# A minibinder at a helical patch of a DinB family protein

A leucine set among acidic side chains marks this site on the target, a DinB family protein from Gemmataceae. An 86-residue minibinder meets it with two helices. All structures and binding changes here come from a computational model of the interface, and none is measured.

Target sequence: MSRLSEALEQLDFARRYTTERLDTIAPHEWFVIPPGSSSHIAWQVGHIAVAEYRLCLERLRGRTEADELLIPFDFLQQFGRMSTAQPPGRYSAADIREIFQAVHERILRELPAYPDADLDLPPLTPHPLCTSRIACLRYAPLHEMLHCGQIGLLRRMLGHPPLW

Starting binder: MTLEEVIAAAQAEADKIDDPKDRESADALIRAMKAEAELGEDDRPIVKAAIRHMGGLEEEAEGESRELLTRIVGLLAALLAELESQ

In silico complex, binder last:
């Protein structure tokens, strides 16, 4: 199994873990900031989508004009690293979930053809933790699992039972 | 109508938008639709994504820009209904 295939399997593992935690949350709960928290489900999911896009696509092959349909620039700004959880606005819970899914599906469709030799090159834009493109791919599922832990906490603060 | 015909009609409406920010946003989405059409095998995901993002622009737009964006969303919705009826 190639290092690329292994990285994509880890992305799928993280995604299944996140999806399982989202499936029991009502759409209106996505924008609730529980007392004692500074975040909500919508921000966590949108942020995972932004990070996955940037780590797995943008840093490997750049942003294309077609990517505006996949994940609009406004979405990247609203859910990016330096952003904060916002009240309901342009993006509904359903919109966020569809972008979250679409980015992941695009990665799984596009990356199998990515040249193995290029994985050793630096990311197209610097990342503080990733010095190669393969490092970006390996980091993306770890980043998702970190935020999935935050989703788990938010679920409990909203009154949902732990999944395990 | 075909996706190419809808894109051309949407561009004609977007060209009438006088607010420069709304026009640039609509133009970017139309360019993205053209780019996806060249790559894609299925028009339905393209049209669904376009409705989502153009609808968001429409909700935030005012006056004439909103009316023109409503027409663009209408063109896209009609095409999606046709594609889904197959």
């Amino acid at each position: 199994m190639s290092r690329l295939s292994e990285a994509l399997e880890q992305l799928d593992f993280a995604r299944r873990y996140t999806t399982e935690r989202l499936d029991t949350i009502a759409p209106h709960e996505w924008f609730v900031i529980p007392p004692g928290s500074s975040s909500h489900i919508a921000w966590q999911v949108g942020h995972i989508a932004v990070a996955e896009y940037r780590l797995c696509l943008e840093r490997l092959r750049g942003r294309t004009e077609a990517d505006e349909l996949l994940i609009p620039f406004d979405f990247l700004q609203q859910f990016g690293r330096m952003s904060t959880a916002q009240p309901p606005g342009r993006y509904s819970a359903a919109d966020i979930r569809e972008i979250f899914q679409a980015v992941h599906e695009r990665i799984l469709r596009e990356l199998p053809a990515y040249p193995d030799a290029d994985l050793d090159l630096p990311p197209l834009t610097p990342h503080p933790l990733c010095t190669s493109r393969i490092a970006c791919l390996r980091y993306a599922p770890l980043h998702e699992m970190l935020h999935c832990g935050q989703i788990g906490l938010l679920r409990r603060m909203l009154g949902h039972p732990p999944l395990w | 109508m075909t996706l190419e015909e809808v894109i051309a009609a949407a561009q004609a409406e977007a060209d009438k938008i006088d607010d420069p920010k709304d026009r640039e946003s609509a133009d970017a989405l139309i360019r993205a639709m053209k780019a996806e059409a060249e790559l894609g095998e299925d028009d339905r995901p393209i049209v669904k994504a376009a409705i989502r993002h153009m609808g968001g622009l429409e909700e935030e737009a005012e006056g004439e820009s909103r009316e023109l964006l409503t027409r663009i969303v209408g063109l896209l919705a009609a095409l999606l209904a046709e594609l889904e009826s197959q």

That leucine, target Leu69, is surrounded by binder Ala32, Met33 and Glu36 from helix 2 and Ile46, Ala49 and His53 from helix 3. Every substitution is in the binder, and each mutant is built on and compared with the running best, initially the starting design.

## 1. Ala32→Leu

Ala32 lies against target Ala66, Glu68 and Leu69. Leucine here is predicted to be strongly damaging, and the mutant has no reliable binding pose. The helices probably approach too closely to admit a larger side chain.

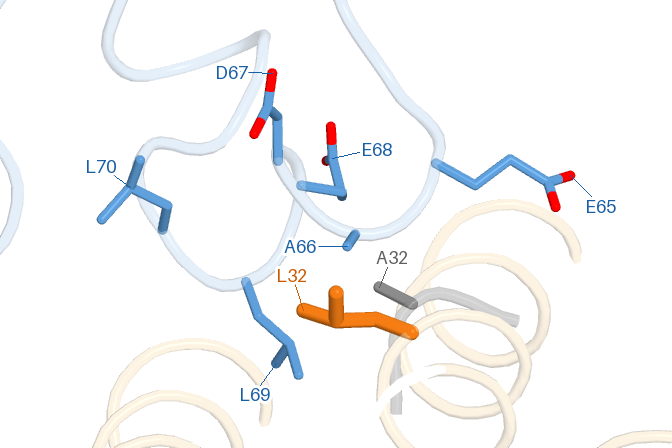
Ala32→Leu overlaid on the earlier pose near target Ala66, Glu68 and Leu69, with the old side chain gray, the new one orange and target residues blue. The close-ups each come from a single predicted structure, whose polar contacts are dashed; the text follows the consensus of the predictions, so the two can differ.

## 2. Glu36→Gln/Ala49→Leu

Glu36 touches target Ala66 and Leu69 and forms a salt bridge with Arg106, while Ala49 meets Leu69 from helix 3. The pair is computed to be highly unfavorable, leaving the binder's placement uncertain. Crowding around Leu69 or the lost charge could be responsible, but the two cannot be separated.

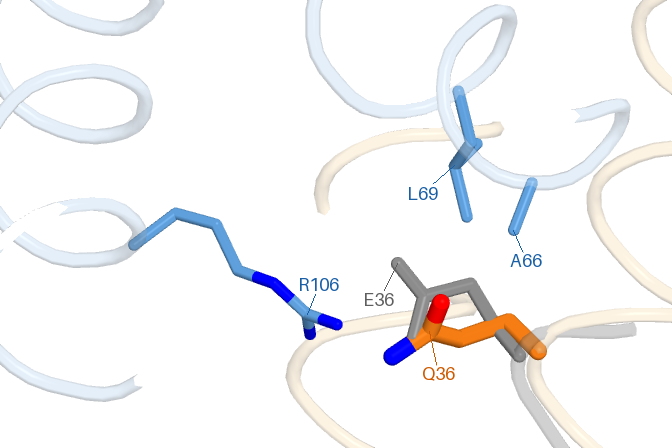
Glu36→Gln with target Ala66, Leu69 and Arg106.

## 3. Ala35→Val/Glu36→Leu

Ala35 rests on target Ala66, beside Glu36 and its bridge to Arg106. A severely deleterious effect is predicted, with no dependable complex. Valine may be too bulky, or leucine too nonpolar for its surroundings.

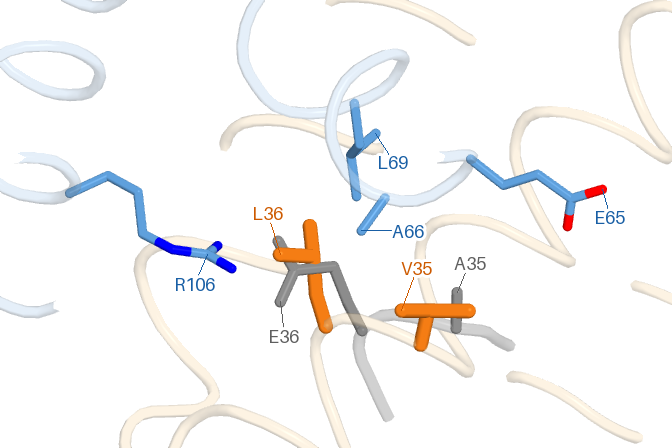
Ala35→Val/Glu36→Leu with target Glu65, Ala66, Leu69 and Arg106.

## 4. His53→Met

His53 hydrogen-bonds to the backbone of target Leu69 and contacts Leu69, Pro72 and Ile99. Methionine is predicted to be very damaging, and no clear pose emerges. It offers greasy surface but cannot donate a side-chain hydrogen bond, which likely matters here.

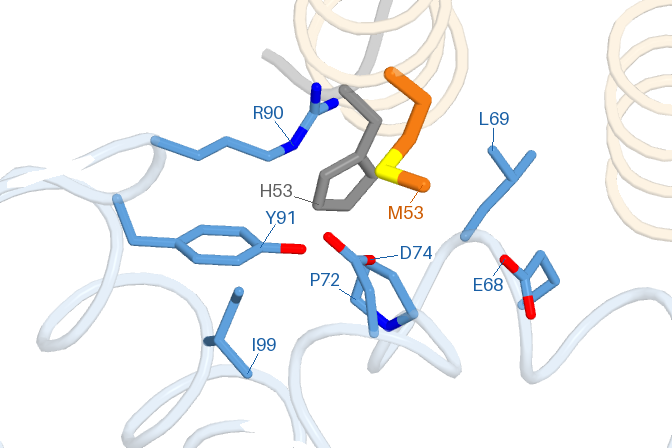
His53→Met with target Leu69, Pro72 and Ile99.

## 5. Met33→Trp

Met33 makes a hydrophobic contact with target Leu69. The substitution is computed to be strongly unfavorable. Without a trustworthy pose the cause is an inference, but a rigid indole may not fit where flexible methionine does.

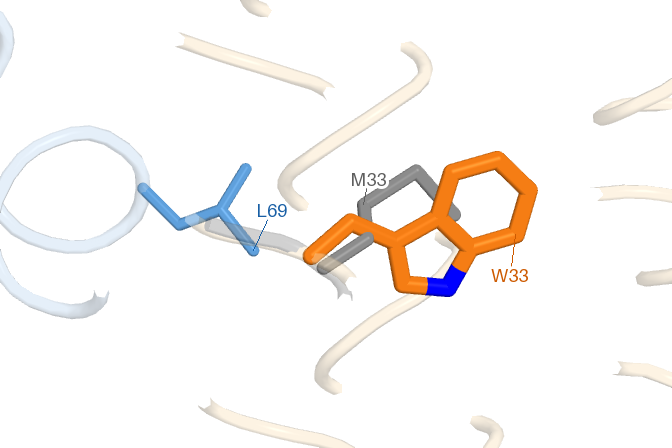
Met33→Trp beside target Leu69.

## 6. Ala50→Val/Gly56→Asn

These helix 3 residues only graze the target, Ala50 at Leu69 and Gly56 at Arg90. Together the substitutions are predicted to be highly deleterious, and the docking becomes uncertain. Both add volume, so either small residue may have been providing clearance.

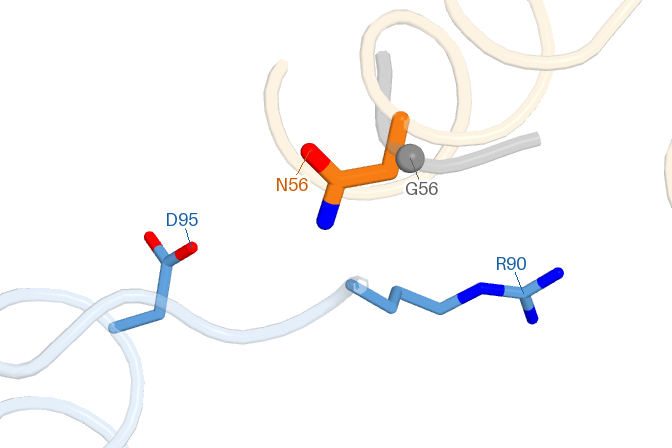
Gly56→Asn with target Arg90 and Asp95.

## 7. Leu29→Glu/Glu60→Lys

Leu29 leans on target Glu68, and Glu60 on Arg90 in a target loop. This mutant is computed to be very unfavorable and lacks a credible pose. Each substitution puts a charge beside a like charge, so repulsion at either spot is plausible.

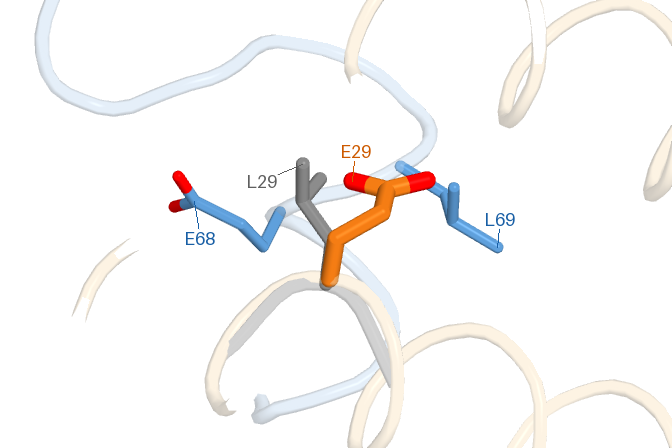
Leu29→Glu overlaid on the earlier pose, with target Glu68 and Leu69.

## 8. Leu29→Gln

Here only Leu29, the neighbor of target Glu68, changes. Glutamine is predicted to be damaging, though less so than the preceding pair, and the pose is again doubtful. Since glutamine is uncharged, leucine's nonpolar shape seems valuable in itself.

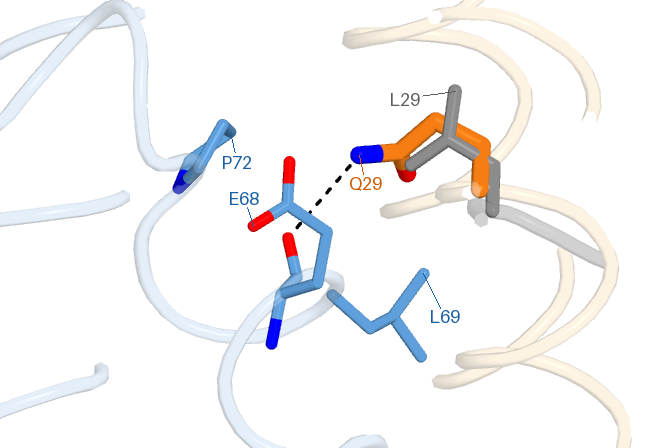
Leu29→Gln with target Glu68, Leu69 and Pro72.

## 9. Ala28→Arg

Ala28, on helix 2, touches only target Glu68. Arginine is predicted to be strongly advantageous, and this mutant becomes the running best.

Arg28 keeps that contact, reaches target Phe73 and forms salt bridges with both Glu68 and Asp74. Binder Ser25 also gains a hydrogen bond to Asp74, while binder Arg52 loses touch with Asp95. A long, positive side chain spanning two carboxylates probably explains the gain.

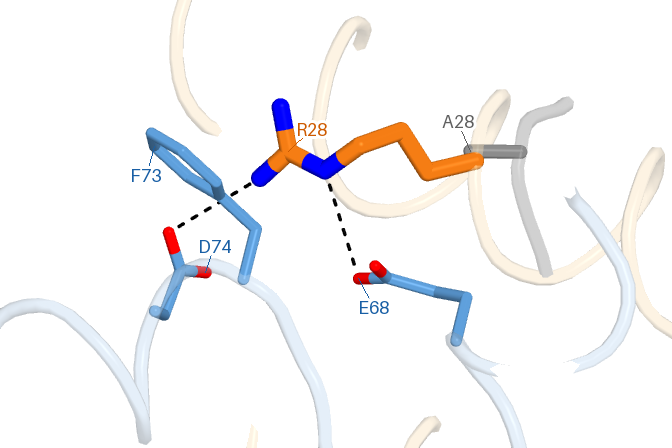
Ala28→Arg with target Glu68, Phe73 and Asp74.

## 10. Arg28→Glu/Ala32→Met

Arg28 now links target Glu68 and Asp74, and Ala32 sits against Ala66, Glu68 and Leu69. Replacing both is computed to be severely unfavorable, with no convincing pose. Glutamate would face two acids, and methionine may crowd position 32 as leucine seemed to; either could suffice.

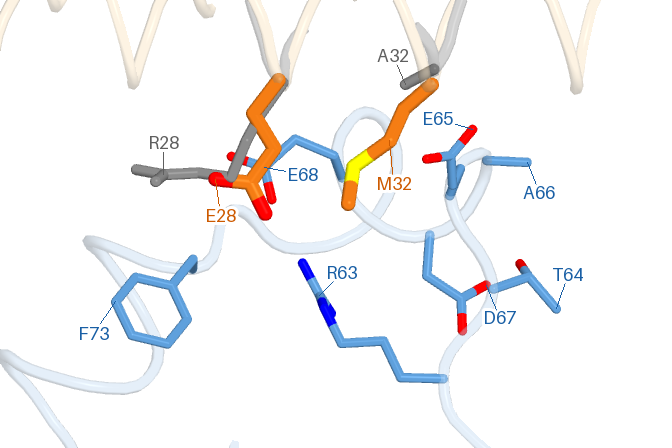
Arg28→Glu/Ala32→Met overlaid on the earlier pose, with target Ala66, Glu68 and Phe73.

## 11. Leu29→Phe

Leu29 contacts target Glu68 right next to binder Arg28. The prediction for phenylalanine is deleterious. The ring keeps Glu68 and adds target Pro72, but Arg28 loses Phe73 and its bridge to Asp74, and the Ser25 hydrogen bond disappears. The extra bulk appears to disturb more useful contacts nearby.

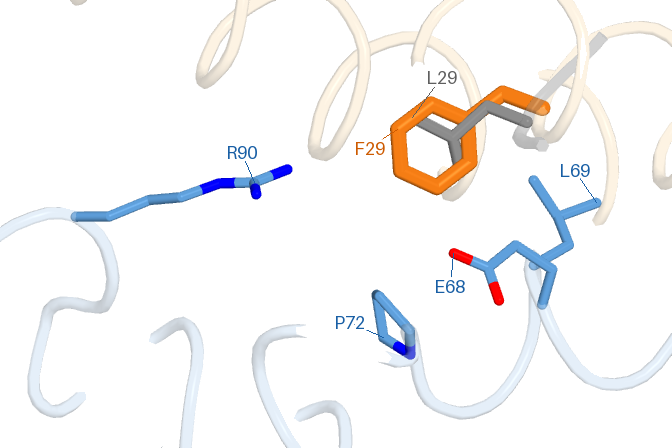
Leu29→Phe with target Glu68, Leu69 and Pro72.

## 12. Glu60→Leu

In the running best, Glu60 lies along target Arg90 and hydrogen-bonds to its backbone. Leucine is computed to be unfavorable. It touches Gly89 and Arg90 but gives up the hydrogen bond, and the added contact apparently does not compensate.

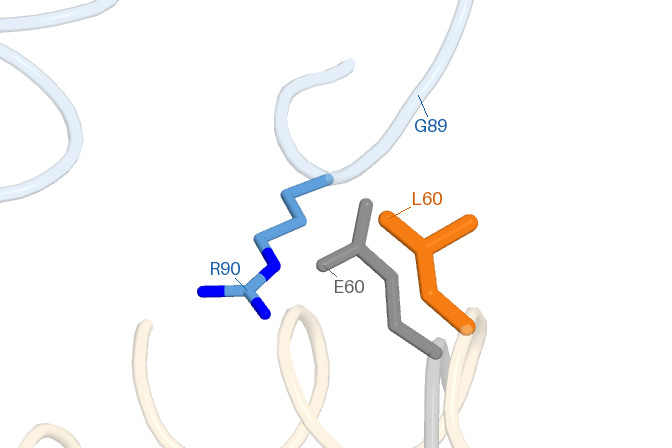
Glu60→Leu with target Gly89 and Arg90.

## 13. Ala35→Glu

Ala35 presents just a methyl group to target Ala66. Glutamate is predicted to be strongly damaging. It contacts Glu65 and Ala66 and hydrogen-bonds to the backbone of both, so the contacts alone do not explain the result. Placing a larger, charged group against this acidic stretch may cost more than those bonds return.

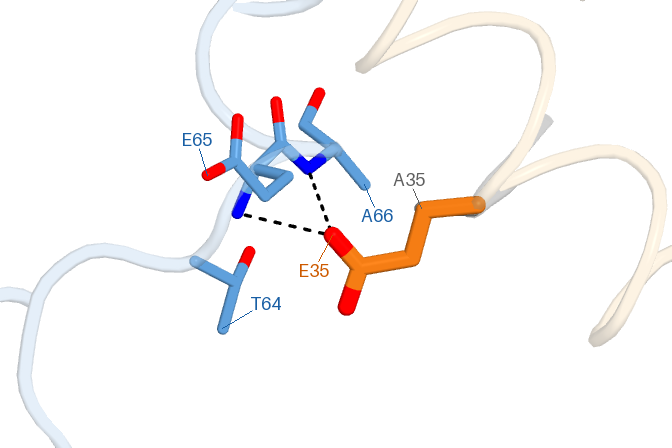
Ala35→Glu with target Thr64, Glu65 and Ala66.

## 14. Glu36→Asn

Glu36 still touches target Ala66 and Leu69 and pairs with Arg106. Asparagine is predicted to be highly beneficial, giving a new running best that retains Arg28.

Asn36 gives up the salt bridge, keeps both other contacts and hydrogen-bonds to the Ala66 backbone; binder Arg52 regains target Asp95. The short amide seems well placed to reach the main chain. Lost charge alone is therefore unlikely to explain the earlier Gln36 and Leu36 mutants, each of which carried a second substitution.

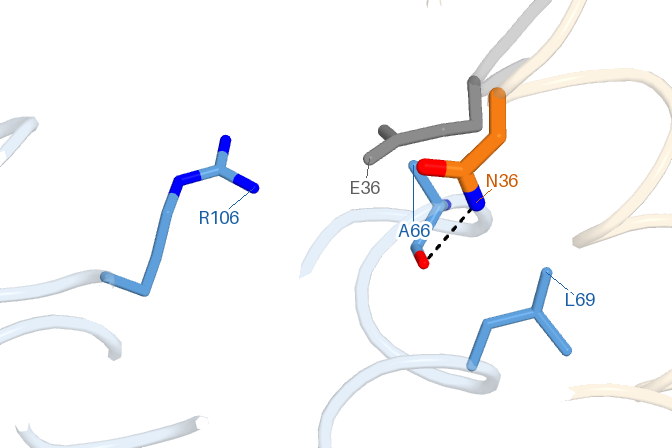
Glu36→Asn with target Ala66, Leu69 and Arg106.

## 15. Ala32→Gly/Glu60→Val

Ala32 at this point touches target Glu68 and Leu69, and Glu60 holds its hydrogen bond to the Arg90 backbone. The pair is computed to be favorable and is carried forward.

Gly32 only brushes Glu65, Ala66, Glu68 and Leu69, while Val60 contacts Gly89 and Arg90 without the hydrogen bond. Glycine may ease a tight approach, or valine may suit the loop better than leucine did. Neither is tested alone, so the credit stays with the pair.

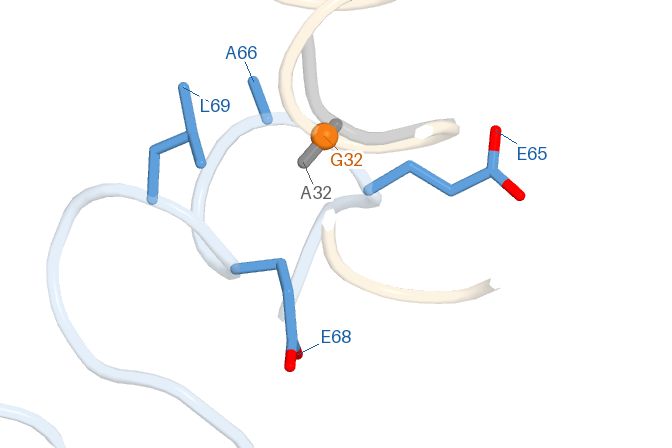
Ala32→Gly with target Glu65, Ala66, Glu68 and Leu69.

## What the target wants

The overall best design carries Ala28→Arg/Ala32→Gly/Glu36→Asn/Glu60→Val. It is predicted to bind far better than the start, through a confidently modelled interface.

Final binder: MTLEEVIAAAQAEADKIDDPKDRESADRLIRGMKANAELGEDDRPIVKAAIRHMGGLEEVAEGESRELLTRIVGLLAALLAELESQ

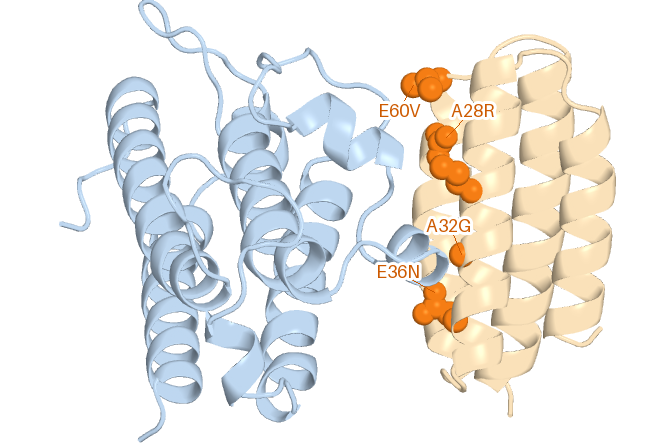
The final complex, with the target pale blue, the binder pale orange and side chains that differ from the start as orange spheres.

The predictions favor a close-fitting enclosure of target Leu69 by binder Met33, Ile46, Ala49 and His53, with hydrogen bonds to the target backbone from His53 and Asn36. For the acidic rim they favor arginine at binder position 28, bridging Glu68 and Asp74, with Ser25 alongside and leucine kept at 29. Binder Arg31 meets Glu65, Arg52 meets Asp95 and Glu98, and Leu57 meets Arg90, though none of these three is varied.

Small residues are preferred at binder positions 32 and 35, and valine at 60 is supported only together with Gly32. The predictions argue against added bulk around Leu69, giving up the His53 hydrogen bond, and placing new acids against the target's Glu65–Glu68 stretch.